# Minibinder design against a Desulfovibrionaceae response regulator receiver protein

The target is a response regulator receiver protein from Desulfovibrionaceae.

Target sequence: MTSARVMIVEDEAITAMATGAMLKRLGHVVAASVSTGEAALEAFFRHAPDLVLMDIRLDGDMDGIETACRMRRESNVPVVFVTAYVDERTRRLAAEAGPLAFVAKPLDEYDLDALLGQLPEIQAR

Starting binder sequence: MDRDEARRAVRRRLSRAQGAGEDEEPSFEIEEIAVSGNKALVVIFLRGIYYVFYMDLSRDDDDGVEFFAMSRDREEALRAAREVLAAL

Predicted complex (target, then binder):
Amino acid sequence: MTSARVMIVEDEAITAMATGAMLKRLGHVVAASVSTGEAALEAFFRHAPDLVLMDIRLDGDMDGIETACRMRRESNVPVVFVTAYVDERTRRLAAEAGPLAFVAKPLDEYDLDALLGQLPEIQAR
Amino acid sequence: MDRDEARRAVRRRLSRAQGAGEDEEPSFEIEEIAVSGNKALVVIFLRGIYYVFYMDLSRDDDDGVEFFAMSRDREEALRAAREVLAAL
């Protein structure tokens, strides 16, 4: 199994900690963990992750959908939206970012492992 | 470590991870804690979700934290916690 470099975009630090711990147990690396869309964009270009786990609701003015859209203008990085609440309008808007998946919180270890298994093959580094 | 000490240590560590100041009330509640030596199995509740951690309270880094479950269902989280305890 190839180790993936995963970016966590989550405004709740305990949730980010739990997600990071699950990733490490599965043999992956937390490339960055940030709480705002602005910080996510900066970290994304710095760290070039293999996968982004994106909460739709974030601290600050930029939500996760806008953040993902901006990332996707520059990259084909897989994005998974992870959120506590989604109405149909929000789901339709999120779909325009072309996410790999759309997952309700909580994202447990089994679901996370399954998502990581869907990644395109990671080239040898 | 006794139970009250462990609860305070868990609260301090998780509150610091959240960036909370010393004067702020924690945004989470400790639902259950089971202590053995410097290690604790902890169930917390935050924003509608129960989290099950196993923490080495003698450490202050990410390697001292194992994570076992998140659930919106309290009984499911408590069952997961009991299963972890039984496996220890």

All structures and binding outcomes described here are computed rather than measured.

## 1. F28L+R47W

Due to F28L+R47W, the predicted interaction is undermined. Both binder positions lie in loops. R47 forms salt bridges with target D11 and E12, whereas the uncharged tryptophan only grazes E12. The smaller leucine at 28 gives up most of the phenylalanine's contact with target I14. Either loss could explain the result, and the starting binder remains the working design.

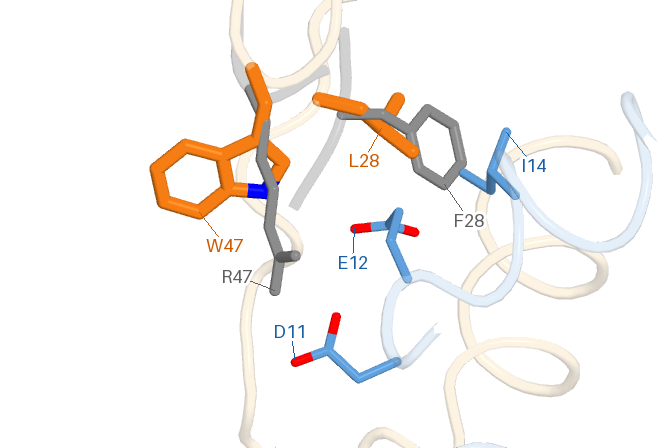
R47W and F28L near target D11, E12 and I14, with old side chains gray, new ones orange and target residues blue. Each close-up shows one of several predicted models, with close polar atoms joined by dashes; the description keeps to bonds found in a majority of the models.

## 2. G19A+V84K

G19A+V84K leaves the design a weaker predicted binder and is dropped. Neither the binder's loop position 19 nor position 84, in its second helix, has a lasting target contact before or after. Binder Q18 loses its contact with target I14, so stiffening the adjacent loop may matter, but direct contacts offer no explanation.

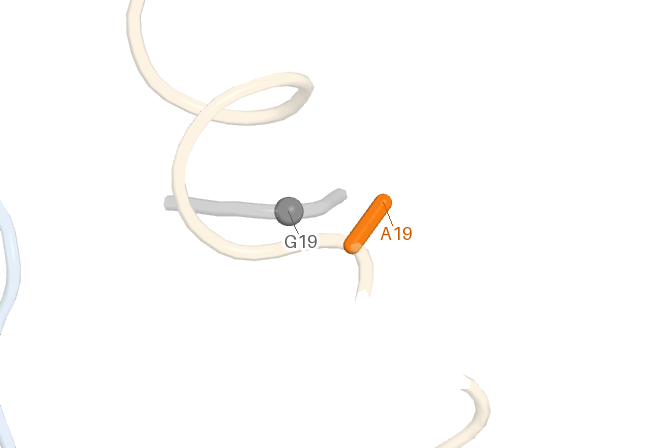
G19A, with no target residue near enough to draw.

## 3. L46M+M70R

Applied to the working design, L46M+M70R is predicted to be binding-neutral and is not kept. Methionine at 46, in the binder's second strand, preserves the contacts with target E12 and I14. In the fourth strand, arginine at 70 stays against target P106 but trades A18 and M22 for a hydrogen bond to the L107 backbone. Polar contacts are both gained and lost elsewhere, so the effects may cancel.

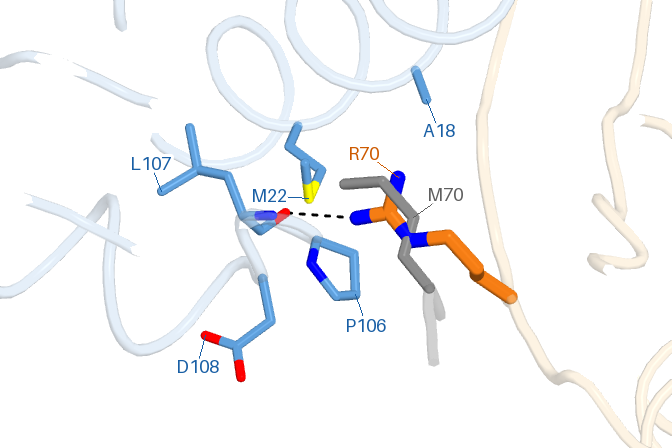
M70R beside target A18, M22, P106, L107 and D108.

## 4. F28M+M70K

Due to F28M+M70K, the predicted interaction is severely undermined, and the pair is discarded. The changes remove an aromatic ring from beside target I14 and put a charge where methionine meets target A18, M22 and P106. No reliable bound arrangement emerges to show which matters. Since arginine at 70 is tolerated in variant 3, positive charge alone seems an insufficient explanation.

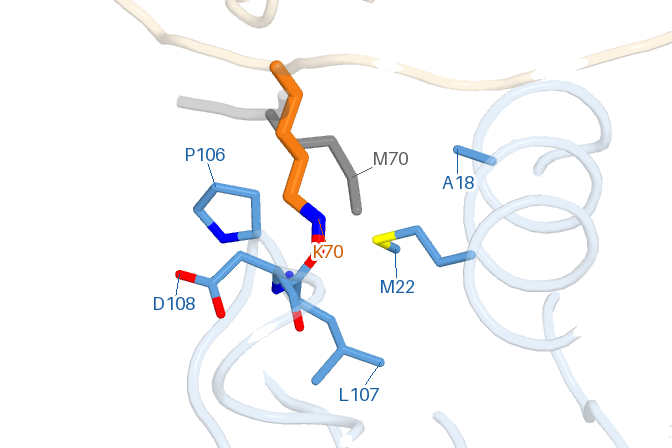
M70K with target A18, M22, P106, L107 and D108.

## 5. Y51S+R72D

Y51S+R72D leaves the design a much weaker predicted binder, with no dependable placement on the target, and is rejected. Y51, in the binder's third strand, covers target I14 and A18 and hydrogen-bonds to T15, a span serine cannot match. The binder's loop residue R72 rests on target P106 and hydrogen-bonds to the K105 backbone, and aspartate is shorter and oppositely charged. Either change could be responsible.

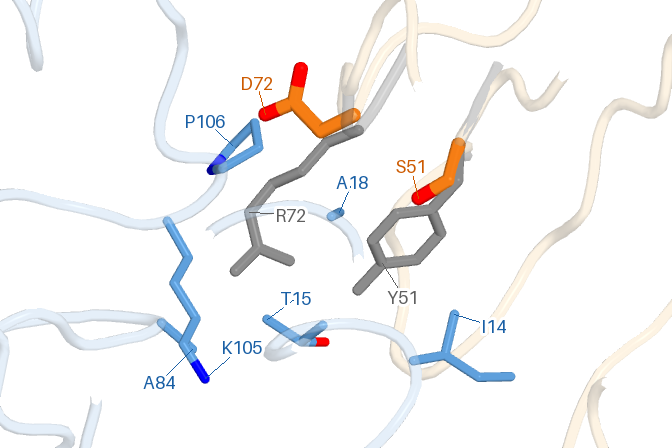
R72D and Y51S near target I14, T15, A18, K105 and P106.

## 6. E66D+M70N

Applied to the working design, E66D+M70N favors predicted binding. Both changes sit in the binder's fourth strand. Asparagine at 70 gives up target A18 and M22, keeps P106, meets D108 and hydrogen-bonds to the L107 backbone. A short amide may suit this exposed stretch of loop. Position 66 goes from no stable contact to brushing target A21. Neither change can be credited alone, and both enter the working design.

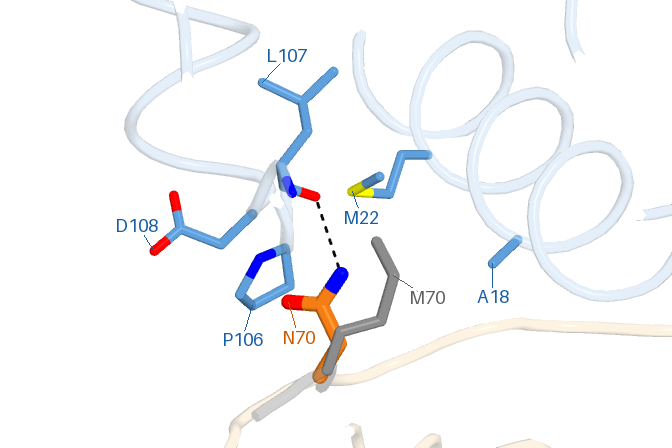
M70N beside target A18, M22, P106, L107 and D108.

## 7. F68K

Due to F68K, the predicted interaction is reinforced, and the change is carried forward. In the binder's fourth strand, either side chain only skims target R25, so direct contact does not explain the gain. Elsewhere, binder I44 and Y51 pick up target I14, while binder L14 loses target I14 and M17. Lysine may suit a largely exposed position better, or slightly reseat the sheet.

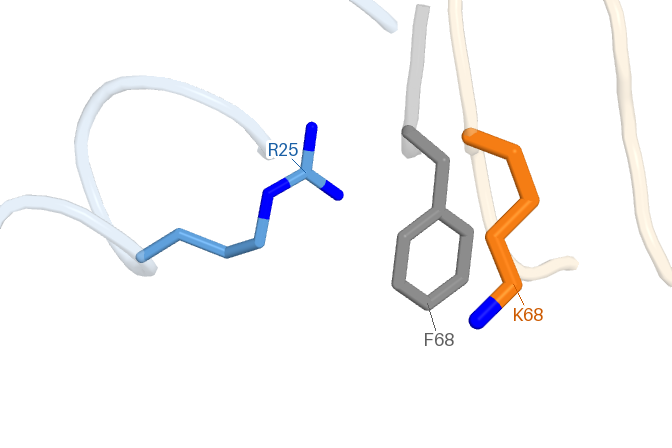
F68K next to target R25.

## 8. L46F+Y51P

L46F+Y51P leaves the design a far weaker predicted binder and is discarded. The complex cannot be modelled with confidence. Phenylalanine adds bulk where binder L46 meets target E12 and I14. Proline removes the tyrosine's contacts with target I14, T15 and A18, and lacks the backbone NH used in strand pairing. Both variants that replace Y51 fare very poorly, although each carries a second change.

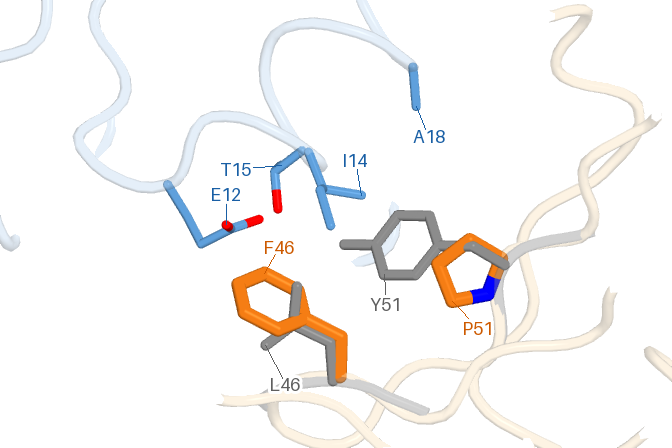
L46F and Y51P laid onto the earlier design's pose, with target E12, I14, T15 and A18.

## 9. E32D

Applied to the working design, E32D is binding-neutral in the prediction and is not retained. This position in the binder's first strand has no persistent target contact with either residue, and the change keeps the charge while shortening the side chain.

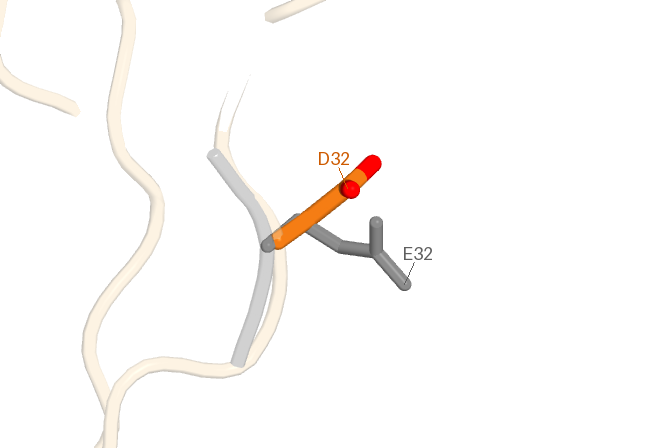
E32D, with no target residue within drawing range.

## 10. F53I+S71V

With F53I+S71V, the predicted interaction is undisturbed, and the working design stays as it is. In the binder's third strand, isoleucine loses the contacts F53 makes with target I14 and M17. Binder F67 picks up those same residues, which may compensate. Position 71, in the fourth strand, only grazes target P106 as either serine or valine.

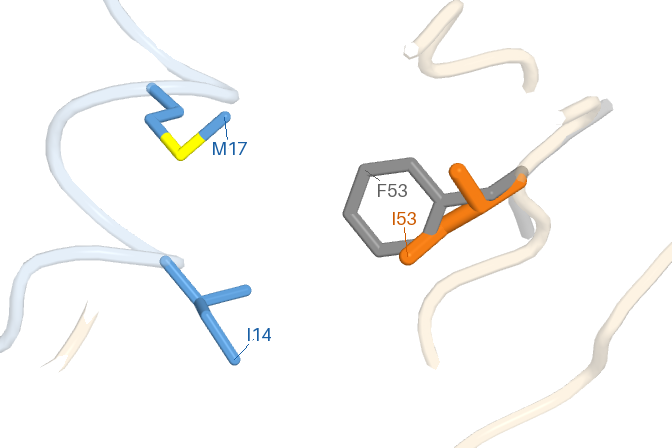
F53I near target I14 and M17.

## 11. L46V+F67L

L46V+F67L leaves the design a stronger predicted binder, and both changes are kept. Valine, well suited to strands, still reaches target E12 and I14. Leucine at 67, in the fourth strand, releases target A21 and M22 but retains A18 and the backbone hydrogen bond to R25. Binder L14 regains target I14 and M17, and binder F53 shifts from M17 to A18. The smaller side chains may let their neighbors settle against the target helix, though their separate effects are unknown.

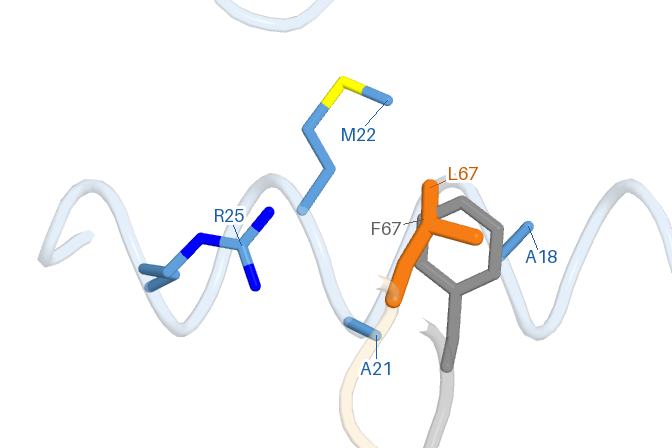
F67L facing target A18, A21, M22 and R25.

## 12. Q18N+D66K

Applied to the working design, Q18N+D66K disfavors predicted binding and is dropped. Q18, in the binder's first helix, hydrogen-bonds to target E12 and lies against I14, while the shorter asparagine only brushes E12, A13 and I14. Binder D66 by now forms a salt bridge with target R25, which the like-charged lysine cannot make. Both losses are plausible causes.

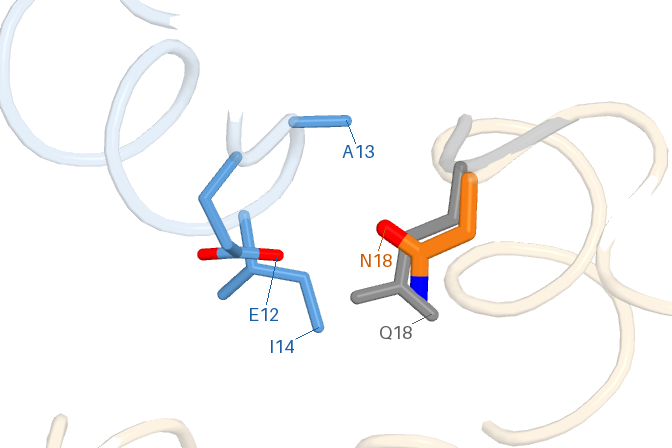
Q18N near target E12, A13 and I14.

## 13. I49Y+D63Q

With I49Y+D63Q, the modelled interaction is undisturbed, and neither change is adopted. Tyrosine at 49, in the binder's third strand, lies against target K105 and P106 as isoleucine does, suggesting room for a ring. Glutamine at loop position 63 loses the salt bridge to target K24. That bridge may be worth little, or the tyrosine may offset its loss.

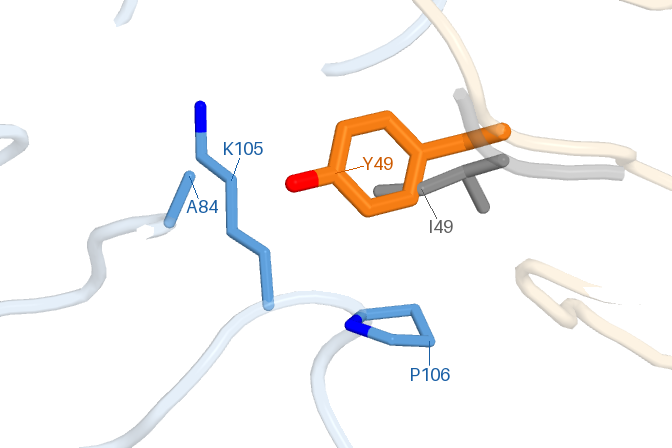
I49Y beside target A84, K105 and P106.

## 14. V65L+N70P

V65L+N70P leaves the design a much weaker predicted binder and is rejected. Leucine at 65 keeps the valine's contact with target M17. Proline at 70 touches target P106 and D108 but loses the hydrogen bond to the L107 backbone, and binder D63 loses its bridge to target K24. Proline may also distort the fourth strand, making it the likelier cause, although it is not tested alone.

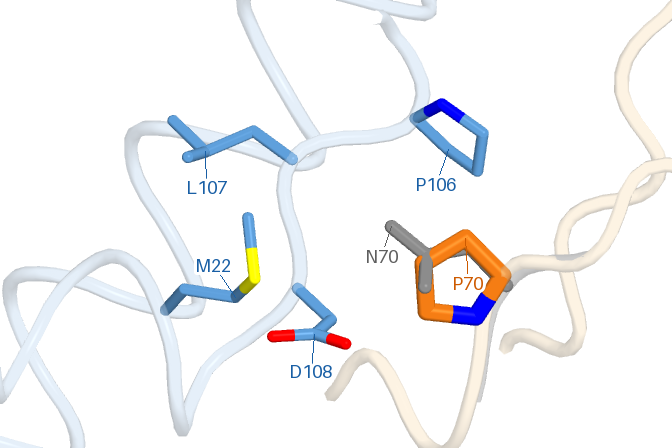
N70P with target M22, P106, L107 and D108.

## 15. I49E

Applied to the working design, I49E disfavors predicted binding and is not kept. Glutamate stays against target P106 but loses K105, forming no salt bridge despite the opposite charges. Because isoleucine and tyrosine both contact these two residues, the site appears to favor nonpolar surface, which can lie along proline's ring and lysine's hydrocarbon stem.

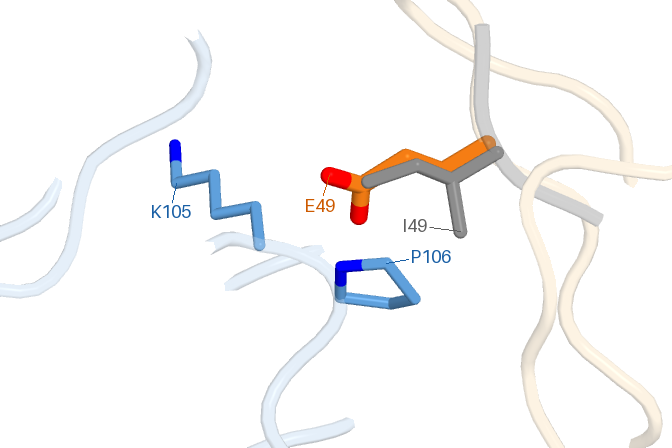
I49E next to target K105 and P106.

## 16. L67F+N70H

Due to L67F+N70H, the predicted interaction is undermined, and the pair is dropped. Phenylalanine adds contacts with target A21, M22 and R25. Histidine adds target M22 while keeping P106 and the L107 backbone hydrogen bond. Yet binder I44, F53 and D63 lose target I14, A18 and K24, respectively. The larger rings may gain local contact at the expense of the overall fit.

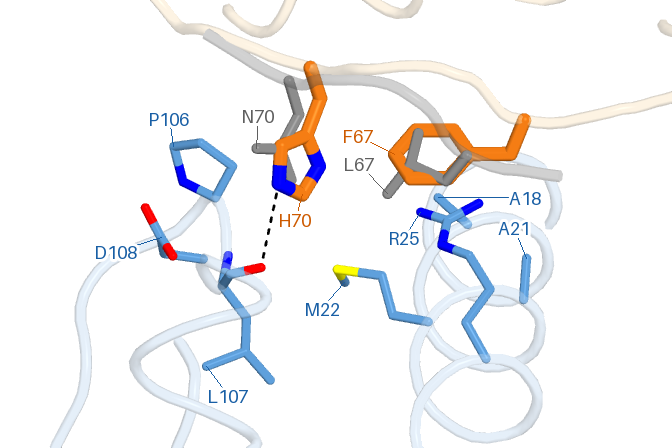
L67F and N70H near target A18, A21, M22, R25, P106 and L107.

## 17. L67K

L67K leaves the design a weaker predicted binder, so leucine stays. Lysine preserves the contact with target A18 and the backbone hydrogen bond to R25, and also reaches M22. As it loses no contact, the likely cost is a positive charge set against a nonpolar patch close to target R25.

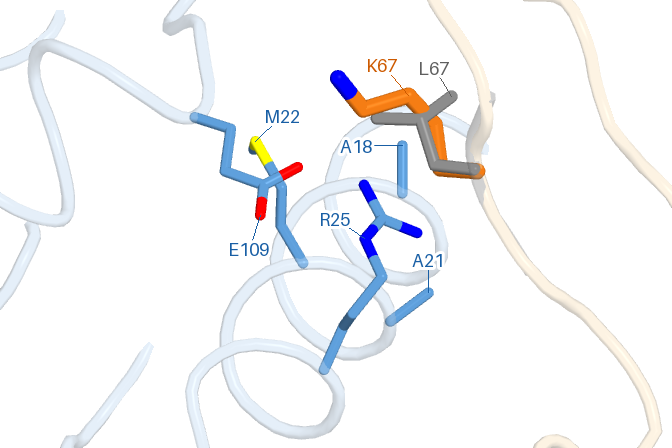
L67K facing target A18, A21, M22, R25 and E109.

## 18. R72L

Applied to the working design, R72L is predicted to be binding-neutral and is not adopted. Leucine loses the hydrogen bond to the target's K105 backbone but still covers P106. That bond therefore looks dispensable when a nonpolar side chain takes the arginine's place.

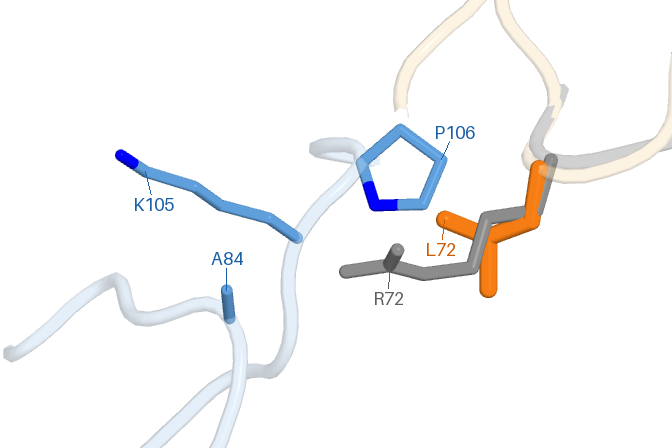
R72L beside target A84, K105 and P106.

## 19. Q18N

Due to Q18N alone, the predicted interaction is undermined, and glutamine stays. Asparagine again loses the hydrogen bond to target E12 and only skims E12, A13 and I14. The amide is the same, so the missing methylene probably leaves it short of its partner. This change could account for the decline in variant 12, leaving the value of the D66 salt bridge unsettled.

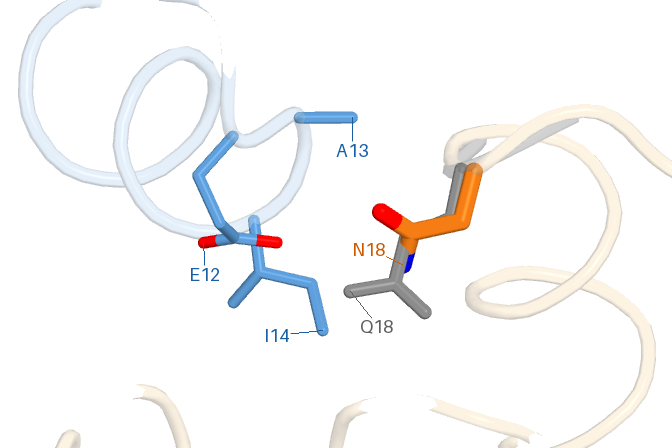
Q18N with target E12, A13 and I14.

## What the target asks of a binder

The best design is variant 11, which carries L46V+E66D+F67L+F68K+M70N relative to the start. It is predicted to bind far better than the starting binder, with a confidently modelled interface.

Final binder sequence: MDRDEARRAVRRRLSRAQGAGEDEEPSFEIEEIAVSGNKALVVIFVRGIYYVFYMDLSRDDDDGVDLKANSRDREEALRAAREVLAAL

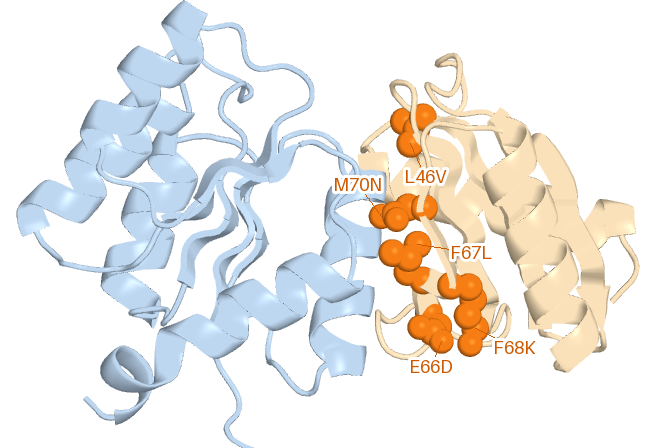
The whole final complex, with the target pale blue, the binder pale orange and the side chains that differ from the start as orange spheres.

The predictions favor nonpolar cover for target I14, M17 and A18, supplied by binder L14, F28, I44, V46, Y51, F53, V65 and L67. Y51 also hydrogen-bonds to target T15 and is best retained. At 67, whose backbone bonds to target R25, they favor leucine over lysine, and the smaller V46 and L67 together over the original pair.

At the target's acidic D11 and E12, the favored design uses arginine at 47 and the full reach of glutamine at 18. Binder D63 and D66 pair with target K24 and R25, though neither bridge is shown to be essential.

Along target K105 to L107, the predictions favor a nonpolar or aromatic side chain at binder 49, accept arginine or leucine at 72, and support asparagine at 70 alongside D66. At the peripheral position 68, they prefer lysine to phenylalanine.

They argue against shortening Q18, placing glutamate at 49, introducing proline into the contacting strands, or enlarging 67 and 70 together merely to touch more of the target.